# Mutating a nanobody against the exodeoxyribonuclease VII small subunit

The target was the exodeoxyribonuclease VII small subunit from Bacteroidota.

Target sequence: MPRLKEIGIFMDAQQVEALSYSQALQALDDIVAQLEEGKVDFDSIKPLVQEADLLLRHCQALLTGTQHDVDTIAAQWKVLLEGEPEQAD

Starting nanobody (numbered sequentially, not by an antibody scheme): QVQLVESGGGLVQPGGSLRLSCAASGFTFSSYAMGWFRQDPGKEREFVAALSRSGVITAYADSVKGRFTISRDNAKNTLYLQMNNPKPEDTAVYYCARYLGPYPGRSISDVAYWGQGTQVTVSS

Co-folded model of the target and the binder:
């Protein structure tokens, strides 16, 4: 049975949620580099992949929030450019 | 020839602070995870803190969380341990450690190279 990585070396959800987008990418790069070096113990592969998944989901959440903000601004621009809604007469 | 040279150890009072440094040479410092371990006489070295090559992934032993801060300056090839509010239980020889790769571990078996150690003594 693969041995789980100890808490504290692997970041938990609270630590990940505190990261900026660029910090999360740097952490992902550290994990990918570890996996690429071919010196990874078999029992460490699953915990490393799980930590990378947590970081990727955080990156996705940050991007989704940015998309929402951009969509909101675009809707405001549409109202501004078109003026008051036209009425069906 | 990998060299890790610790400095900054000594006597400190409870509630004070002390900063340990580890000067690294003989390898590309920014490519490797680094850490601090400590040892009481007659015992195995125990994990204190570590960080990934970028410094973003960090880990601490439960006994030091909130009091110690690990950091690195890749431009100066130097690893640091800031020890705030030290306790008598923190008295030990502190060792700088370089890991095998860019991601740290908590086991002594994950460490590739050790420094000579620096004594930290917290007065009771």
């Amino acid at each position: 049975m693969p041995r789980l990585k100890e808490i504290g070396i692997f970041m938990d959800a609270q630590q990940v949620e505190a990261l900026s987008y660029s910090q999360a990418l740097q952490a992902l790069d550290d994990i990918v580099a570890q996996l690429e070096e071919g010196k990874v113990d078999f029992d460490s592969i699953k915990p490393l992949v799980q930590e990378a998944d947590l970081l990727l989901r955080h990156c996705q959440a940050l991007l989704t929030g940015t998309q929402h903000d951009v969509d909101t601004i675009a809707a405001q621009w549409k109202v501004l450019l078109e003026g008051e809604p036209e009425q069906a007469d | 020839q990998v060299q890790l040279v610790e400095s900054g150890g000594g006597l400190v009072q409870p509630g004070g602070s002390l900063r340990l440094s580890c000067a690294a040479s003989g390898f590309t410092f920014s490519s490797y995870a680094m850490g601090w371990f400590r040892q009481d006489p007659g015992k195995e070295r125990e994990f204190v803190a570590a960080l990934s090559r970028s410094g973003v992934i960090t880990a601490y032993a439960d006994s030091v969380k909130g009091r110690f801060t690990i950091s690195r300056d890749n431009a100066k090839n130097t690893l640091y341990l800031q020890m705030n509010n030290p306790k008598p239980e923190d008295t030990a020889v502190y060792y700088c450690a370089r890991y095998l790769g860019p991601y740290p571990g908590r086991s002594i078996s994950d460490v590739a190279y050790w420094g000579q150690g620096t004594q930290v003594t917290v007065s009771s």

All structures and binding effects here were computed, and none was measured at the bench.

## Round 1

The first mutations were S54->T, V56->T and I57->Y, all in the nanobody's CDR2. S54 had hydrogen-bonded to target D30, V56 had rested against target L19, Q23, Q26 and A27, and I57 against target M11, A27 and I31.

Following these changes, the predicted complex was far less stable, with no reliable binding mode. Adding hydroxyls and a bulky ring to a largely nonpolar contact may have spoiled the fit. The starting design remained the current lead.

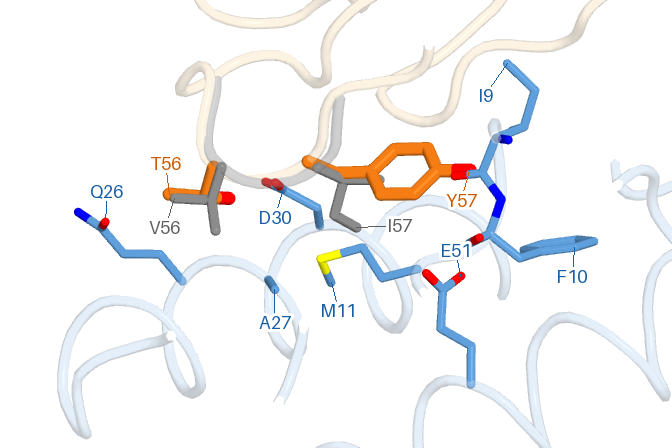
I57->Y and V56->T overlaid on the earlier pose near target M11, Q26 and A27, with old side chains gray, new ones orange and target residues blue. Each close-up shows one of several predicted models, with close polar atoms joined by dashes; the discussion ignores those that don't recur across predictions.

## Round 2

G101->E, Y103->N and R106->E changed CDR3. Y103 had contacted target F10, I31, Q34, L48 and E51, hydrogen-bonding to E51 and, through its backbone, to Q34. G101 had only brushed target Q34 and E37, and R106 target E6 and I9.

When this set was modeled, the complex was strongly destabilized and its arrangement became uncertain. Asparagine probably offered too little nonpolar surface at 103, and the glutamates may have been repelled by nearby target acids.

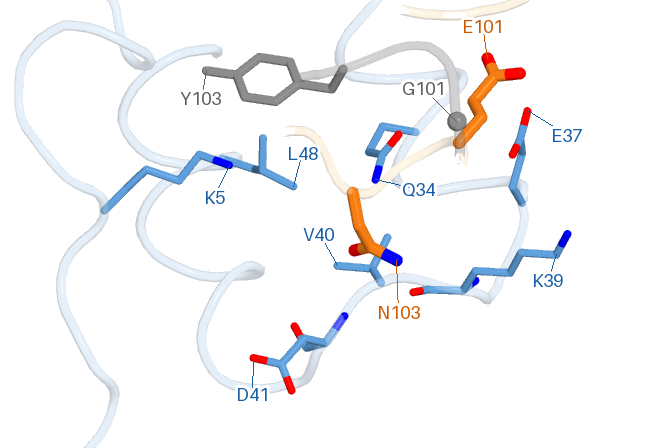
Y103->N and G101->E overlaid on the earlier pose near target Q34, E37 and L48.

## Round 3

Next came R53->N and A59->W in CDR2, with P102->L in CDR3. R53 had formed salt bridges to target D29 and D30, P102 had lain against target A33 and Q34, and A59 had no consistent contact.

Scoring the trio suggested much poorer binding, without a trustworthy placement. Losing the positive charge opposite two aspartates was a plausible cause, as were tryptophan's bulk and the loss of proline's rigidity.

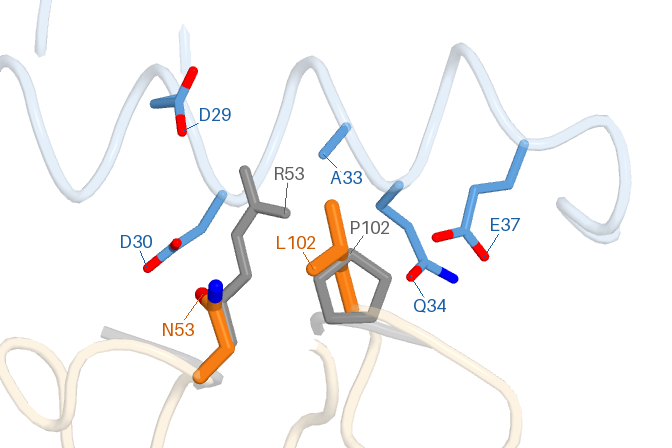
P102->L and R53->N overlaid on the earlier pose near target D29, D30, A33 and Q34.

## Round 4

R53->Y, S54->T and V56->T replaced CDR2's salt-bridging arginine, its serine bonded to target D30, and the valine beside target L19 and A27.

This variant was predicted to bind far worse, and no convincing complex emerged. Tyrosine cannot form a salt bridge, while threonine keeps valine's shape but makes it more polar. Either could have hurt, and the starting design stayed the current lead.

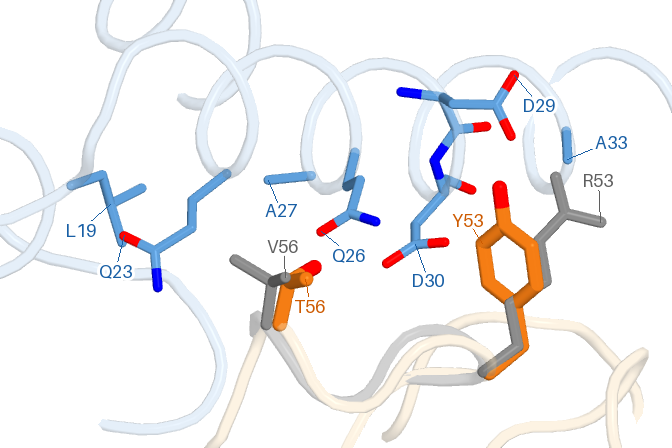
V56->T and R53->Y overlaid on the earlier pose near target L19, A27, D29 and D30.

## Round 5

Here I57->M, Y103->I and R106->D were examined. I57 had touched target M11, A27 and I31, Y103 had reached across to target L48 and E51, and R106 had grazed target E6 and I9.

Predicted binding was enhanced, and this became the current lead. The nanobody shifted on the target. M57 now met target I9, F10, A27 and I31, while I103 met target L4, D30, I31 and Q34, keeping the backbone hydrogen bond to Q34. D106 touched target I7 but sat near the like-charged E6.

Elsewhere on the nanobody, A59 gained contact with target I7, and S54 gained contact with target Q26 plus a backbone hydrogen bond to D30. The aliphatic side chains may have let both loops settle against the target's nonpolar N-terminal stretch, though no single mutation could be credited.

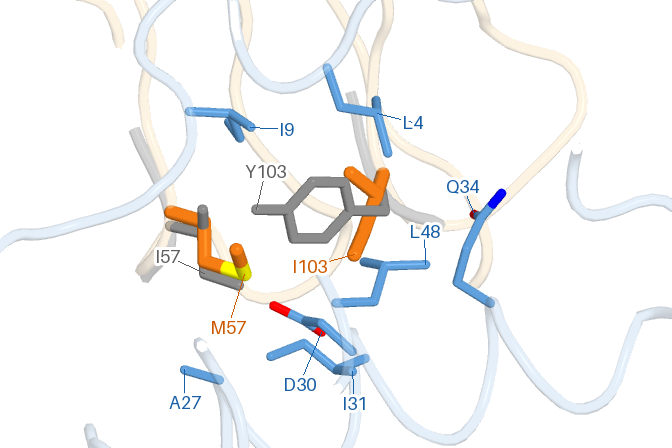
Y103->I and I57->M among target L4, I9, A27, I31 and Q34.

## Round 6

M57->F and A59->G were made on the new lead. M57 had nestled among target I9, F10, A27 and I31, and A59 against target I7 and I9.

Following these mutations, the modeled complex was much less stable and poorly defined. A rigid ring may not have fitted where methionine could bend, and glycine removed the methyl group facing the isoleucines.

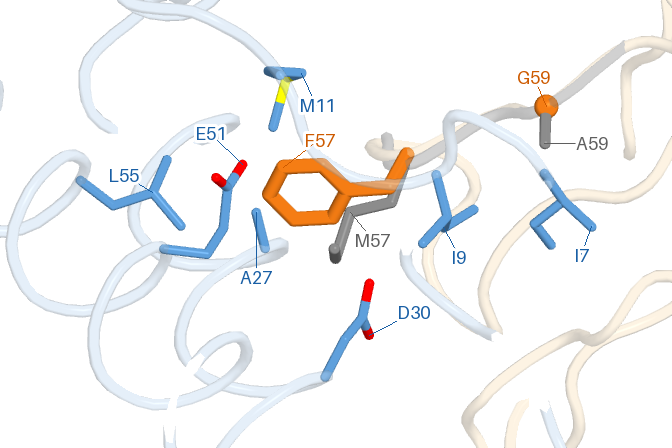
M57->F and A59->G overlaid on the earlier pose near target I7, I9 and A27.

## Round 7

L100->I and I103->N both fell in CDR3. L100 had no regular contact with the target, whereas I103 had touched target L4, D30, I31 and Q34.

When the pair was modeled, the complex was severely destabilized and had no dependable geometry. As in round 2, a polar amide at 103 seemed a poor partner for nonpolar neighbors, although L100->I could also have altered the loop.

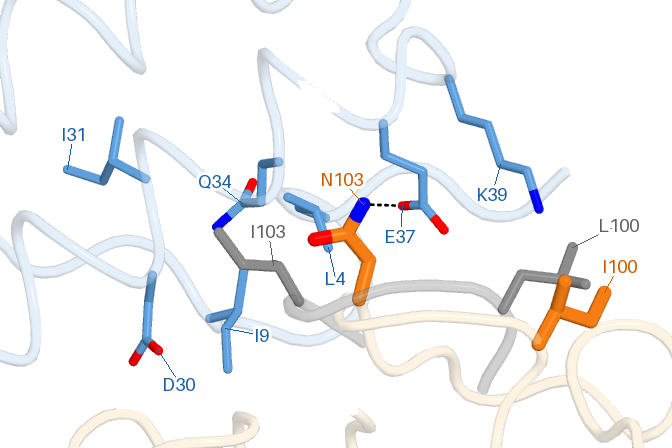
I103->N and L100->I near target L4, I31 and Q34.

## Round 8

R53->Q and I103->P replaced the arginine paired with target D29 and D30 and the isoleucine whose backbone bonded to target Q34.

Scoring these mutations suggested far poorer binding. Q53 merely touched target D30, with no salt bridge. P103 lay against target Q34, E37 and V40, away from L4 and I31, and the backbone hydrogen bond was gone, consistent with proline's lack of an amide hydrogen. Nanobody V56 also lost target A27. Weakening both loops' anchors probably explained the drop.

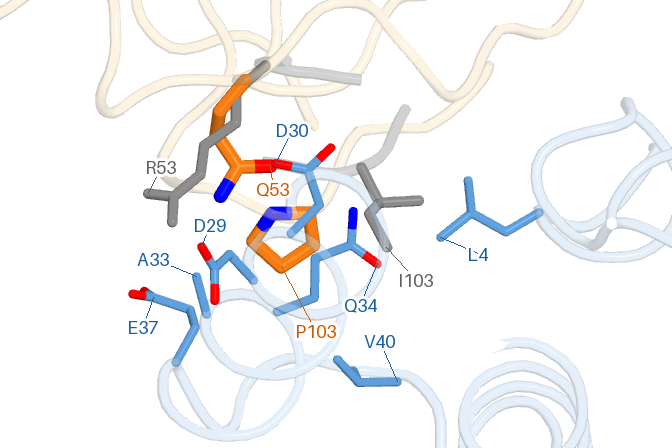
I103->P and R53->Q near target D29, D30, Q34, E37 and V40.

## Round 9

This round combined A59->M, P104->Y and D106->L. A59 in CDR2 and P104 in CDR3 had both leaned on target I7 and I9, and D106 on target I7.

The variant was expected to bind much worse, and its position on the target was unresolved. Larger side chains converging on the same short stretch may have crowded it, despite their hydrophobic character.

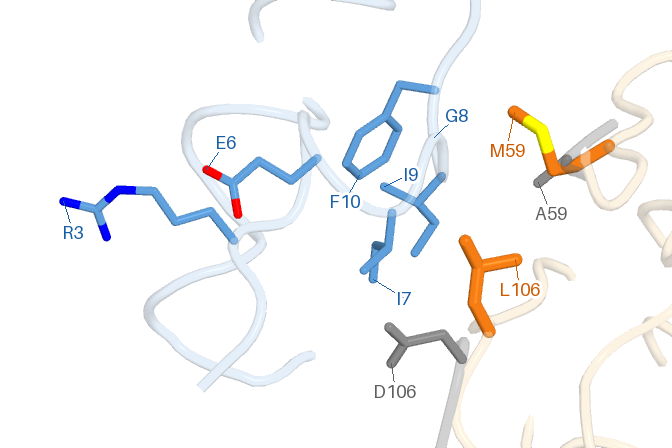
A59->M and D106->L near target E6, I7 and I9.

## Round 10

Here V56->L, T58->P and D106->G were examined. V56 had fitted against target L19, Q23, Q26 and A27, T58 had skimmed target G8 and I9, and D106 had touched target I7 near E6.

Predicted binding was sharply diminished, leaving no credible arrangement. Leucine may have been too long for valine's site, or proline may have distorted the CDR2 backbone. The glycine's own effect could not be separated out.

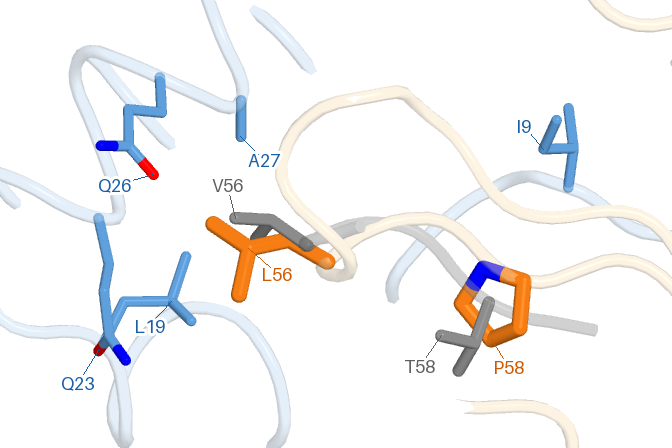
V56->L and T58->P near target I9, L19, Q23 and A27.

## Round 11

The mutations were S54->N, V56->N and P102->V. S54 had bonded to target D30 through both side chain and backbone, V56 had covered target L19 and A27, and P102 had contacted target A33, Q34 and E37.

Following these substitutions, the computed complex was far less stable and lacked a clear orientation. The asparagines may have disrupted both the short hydrogen bonds at 54 and the nonpolar fit at 56.

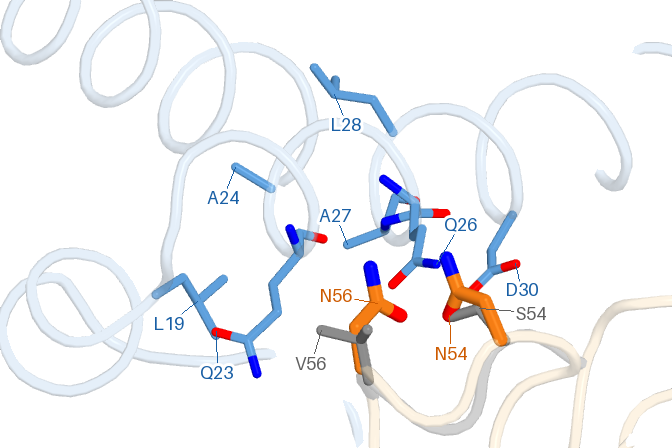
V56->N and S54->N overlaid on the earlier pose near target L19, Q26, A27 and D30.

## Round 12

M57->R came with T58->S and L100->V. M57 had sat against target I9, F10, A27 and I31, T58 had lightly touched target G8 and I9, and L100 had no lasting contact.

When these were modeled, the complex was greatly destabilized. Yet R57 kept target I9, A27 and I31, bonded to A27's backbone and formed salt bridges to target D30 and E51. Nanobody R53 also gained packing against D30, while contacts at 58 and 100 were unchanged.

However, nanobody S52 lost its packing against D30, and S54 its backbone bond to it. The new salt bridges may not have repaid that disturbance and the cost of putting a charge among nonpolar residues.

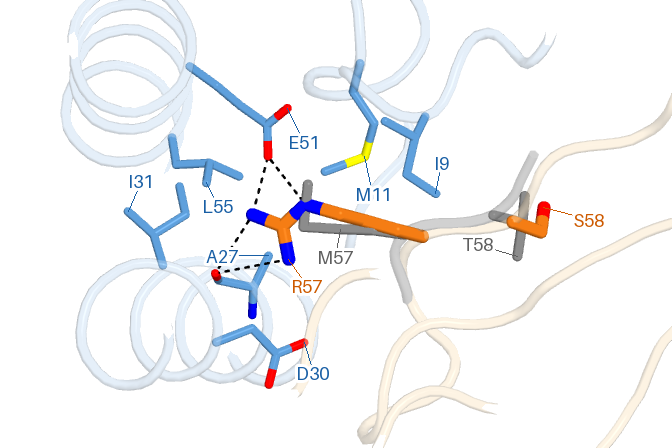
M57->R and T58->S near target I9, A27, D30, I31 and E51.

## Round 13

P102->L and D106->T changed the CDR3 proline lying on target A33, Q34 and E37 and the aspartate beside target I7 and E6.

Scoring the pair suggested much poorer binding. L102 touched target A33 and E37 and made backbone hydrogen bonds to Q34 and E37, while T106 retained target I7. Nanobody S54 lost its backbone bond to target D30. These contacts did not readily explain so large a drop, but proline may have been holding CDR3 in shape.

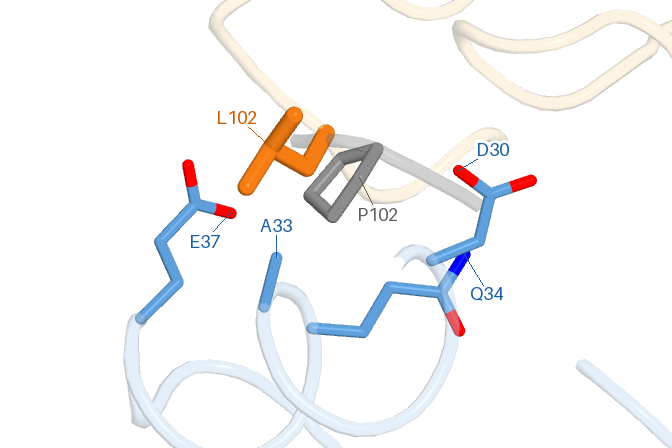
P102->L near target A33, Q34 and E37.

## Round 14

S52->N and G101->Y enlarged two small nanobody residues. S52 in CDR2 had touched and hydrogen-bonded to target D30, and G101 in CDR3 had only grazed target Q34.

The variant was predicted to bind far worse, with no reliable placement. There may have been too little room beside D30, or CDR3 may have needed glycine's backbone freedom.

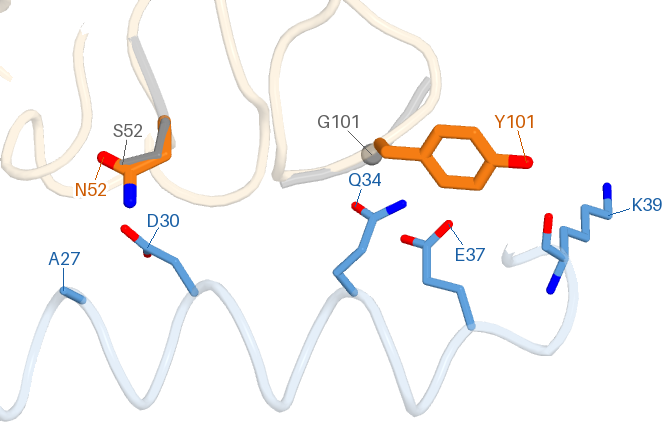
G101->Y and S52->N overlaid on the earlier pose near target D30, Q34 and E37.

## Round 15

Here R53->G and L100->T were examined. R53 had paired with target D29 and D30, while L100 had made no stable contact.

Computed binding was greatly diminished, and the complex was ill-defined. Removing the salt bridges was the obvious suspect, though L100 might have supported its loop from within the nanobody.

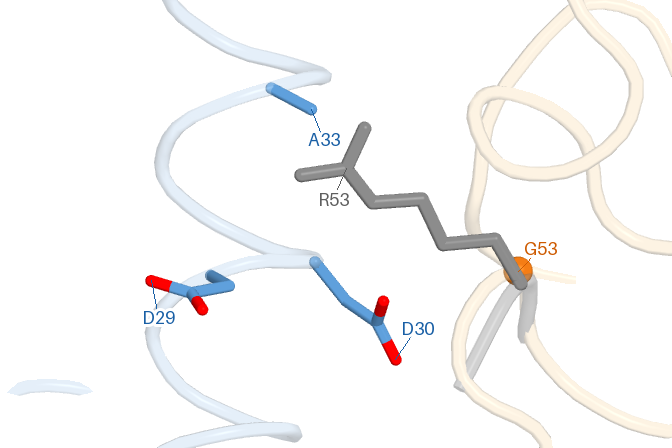
R53->G near target D29, D30 and A33.

## Round 16

R53->E, V56->I and L100->Q altered the arginine facing target D29 and D30, the valine against target L19, Q23, Q26 and A27, and the CDR3 leucine with no steady partner.

Following these mutations, the predicted complex was much less stable and had no convincing geometry. Glutamate probably turned attraction to the aspartates into repulsion, which left the subtler V56->I impossible to judge. The round 5 design remained the current lead.

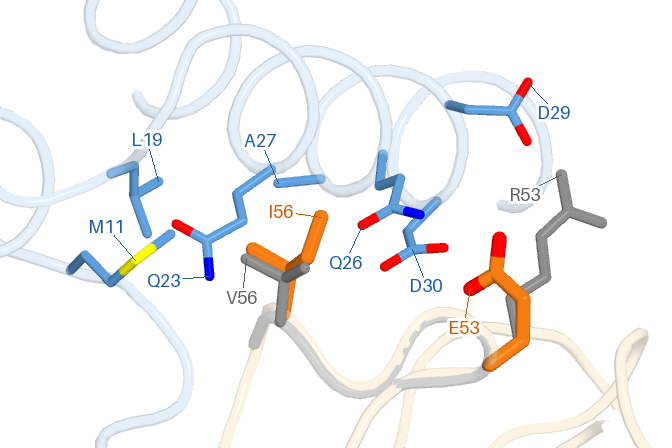
V56->I and R53->E overlaid on the earlier pose near target L19, A27, D29 and D30.

## Round 17

I103->L and D106->G were made in CDR3. I103 had contacted target L4, D30, I31 and Q34, and D106 had touched target I7 close to the negative E6.

When the pair was modeled, the complex was stabilized, and this became the current lead. L103 kept target L4 and Q34, including the backbone hydrogen bond, but no longer reached D30 or I31. G106 only brushed target I7.

The gain may have come from relieving repulsion with E6 or from a more comfortable fit for leucine. Removing the charge at 106 had not rescued rounds 9, 10 or 13, but each had also changed other interface residues.

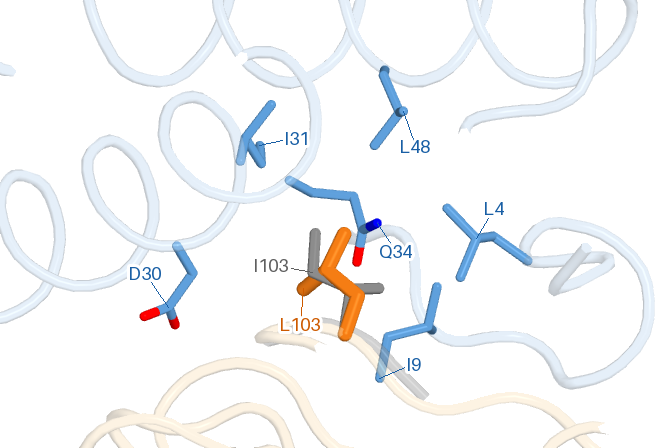
I103->L near target L4, I31 and Q34.

## Round 18

M57->P, P104->T and G105->S were made on that lead. M57 had rested on target I9, A27 and I31, P104 on target I7 and I9, and G105 had been in marginal contact with target I7.

Scoring the set suggested far poorer binding, with no dependable binding mode. Proline probably could not match methionine's reach, and replacing the proline-glycine pair may have reshaped CDR3. The current lead was kept.

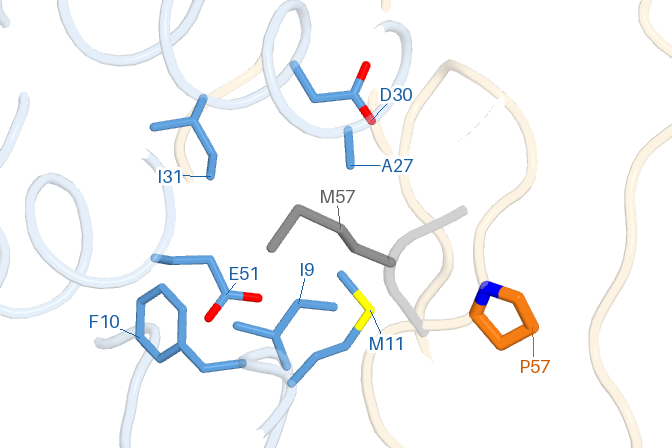
M57->P overlaid on the earlier pose near target I9, A27 and I31.

## The final design and what this target favored

The best design came from round 17 and differed from the start by I57->M, Y103->L and R106->G. It was predicted to bind far better than the starting nanobody, with a confidently modeled interface.

Final sequence: QVQLVESGGGLVQPGGSLRLSCAASGFTFSSYAMGWFRQDPGKEREFVAALSRSGVMTAYADSVKGRFTISRDNAKNTLYLQMNNPKPEDTAVYYCARYLGPLPGGSISDVAYWGQGTQVTVSS

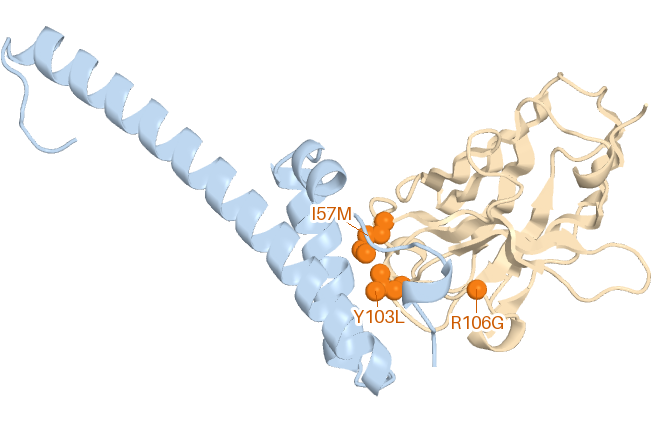
The whole final complex, with the target pale blue, the nanobody pale orange and the side chains that differ from the start as orange spheres.

Mutations always came in groups, so preferences at single positions remain inferences. In CDR2, the predictions favored a positive R53 opposite target D29 and D30, flanked by small hydrogen-bonding serines at 52 and 54. They also favored compact V56 against target L19 and A27, and flexible, nonpolar M57 against target I9, A27 and I31.

In CDR3, they favored leucine or isoleucine at 103, touching target L4 and bonding to Q34 through the backbone, between prolines at 102 and 104. Nanobody P104, A59 and framework F47 covered target I7, with the first two also reaching I9. Glycine at 106 suited the best design, though aspartate had been tolerated.

The predictions disfavored variants that lost R53, enlarged the serines, replaced V56 or either proline, or put an aromatic, arginine or proline at 57. The same went for asparagine or proline at 103 and bulk at 59 or 101. Extra salt bridges and hydrogen bonds did not rescue designs that disturbed the serines' hold on target D30.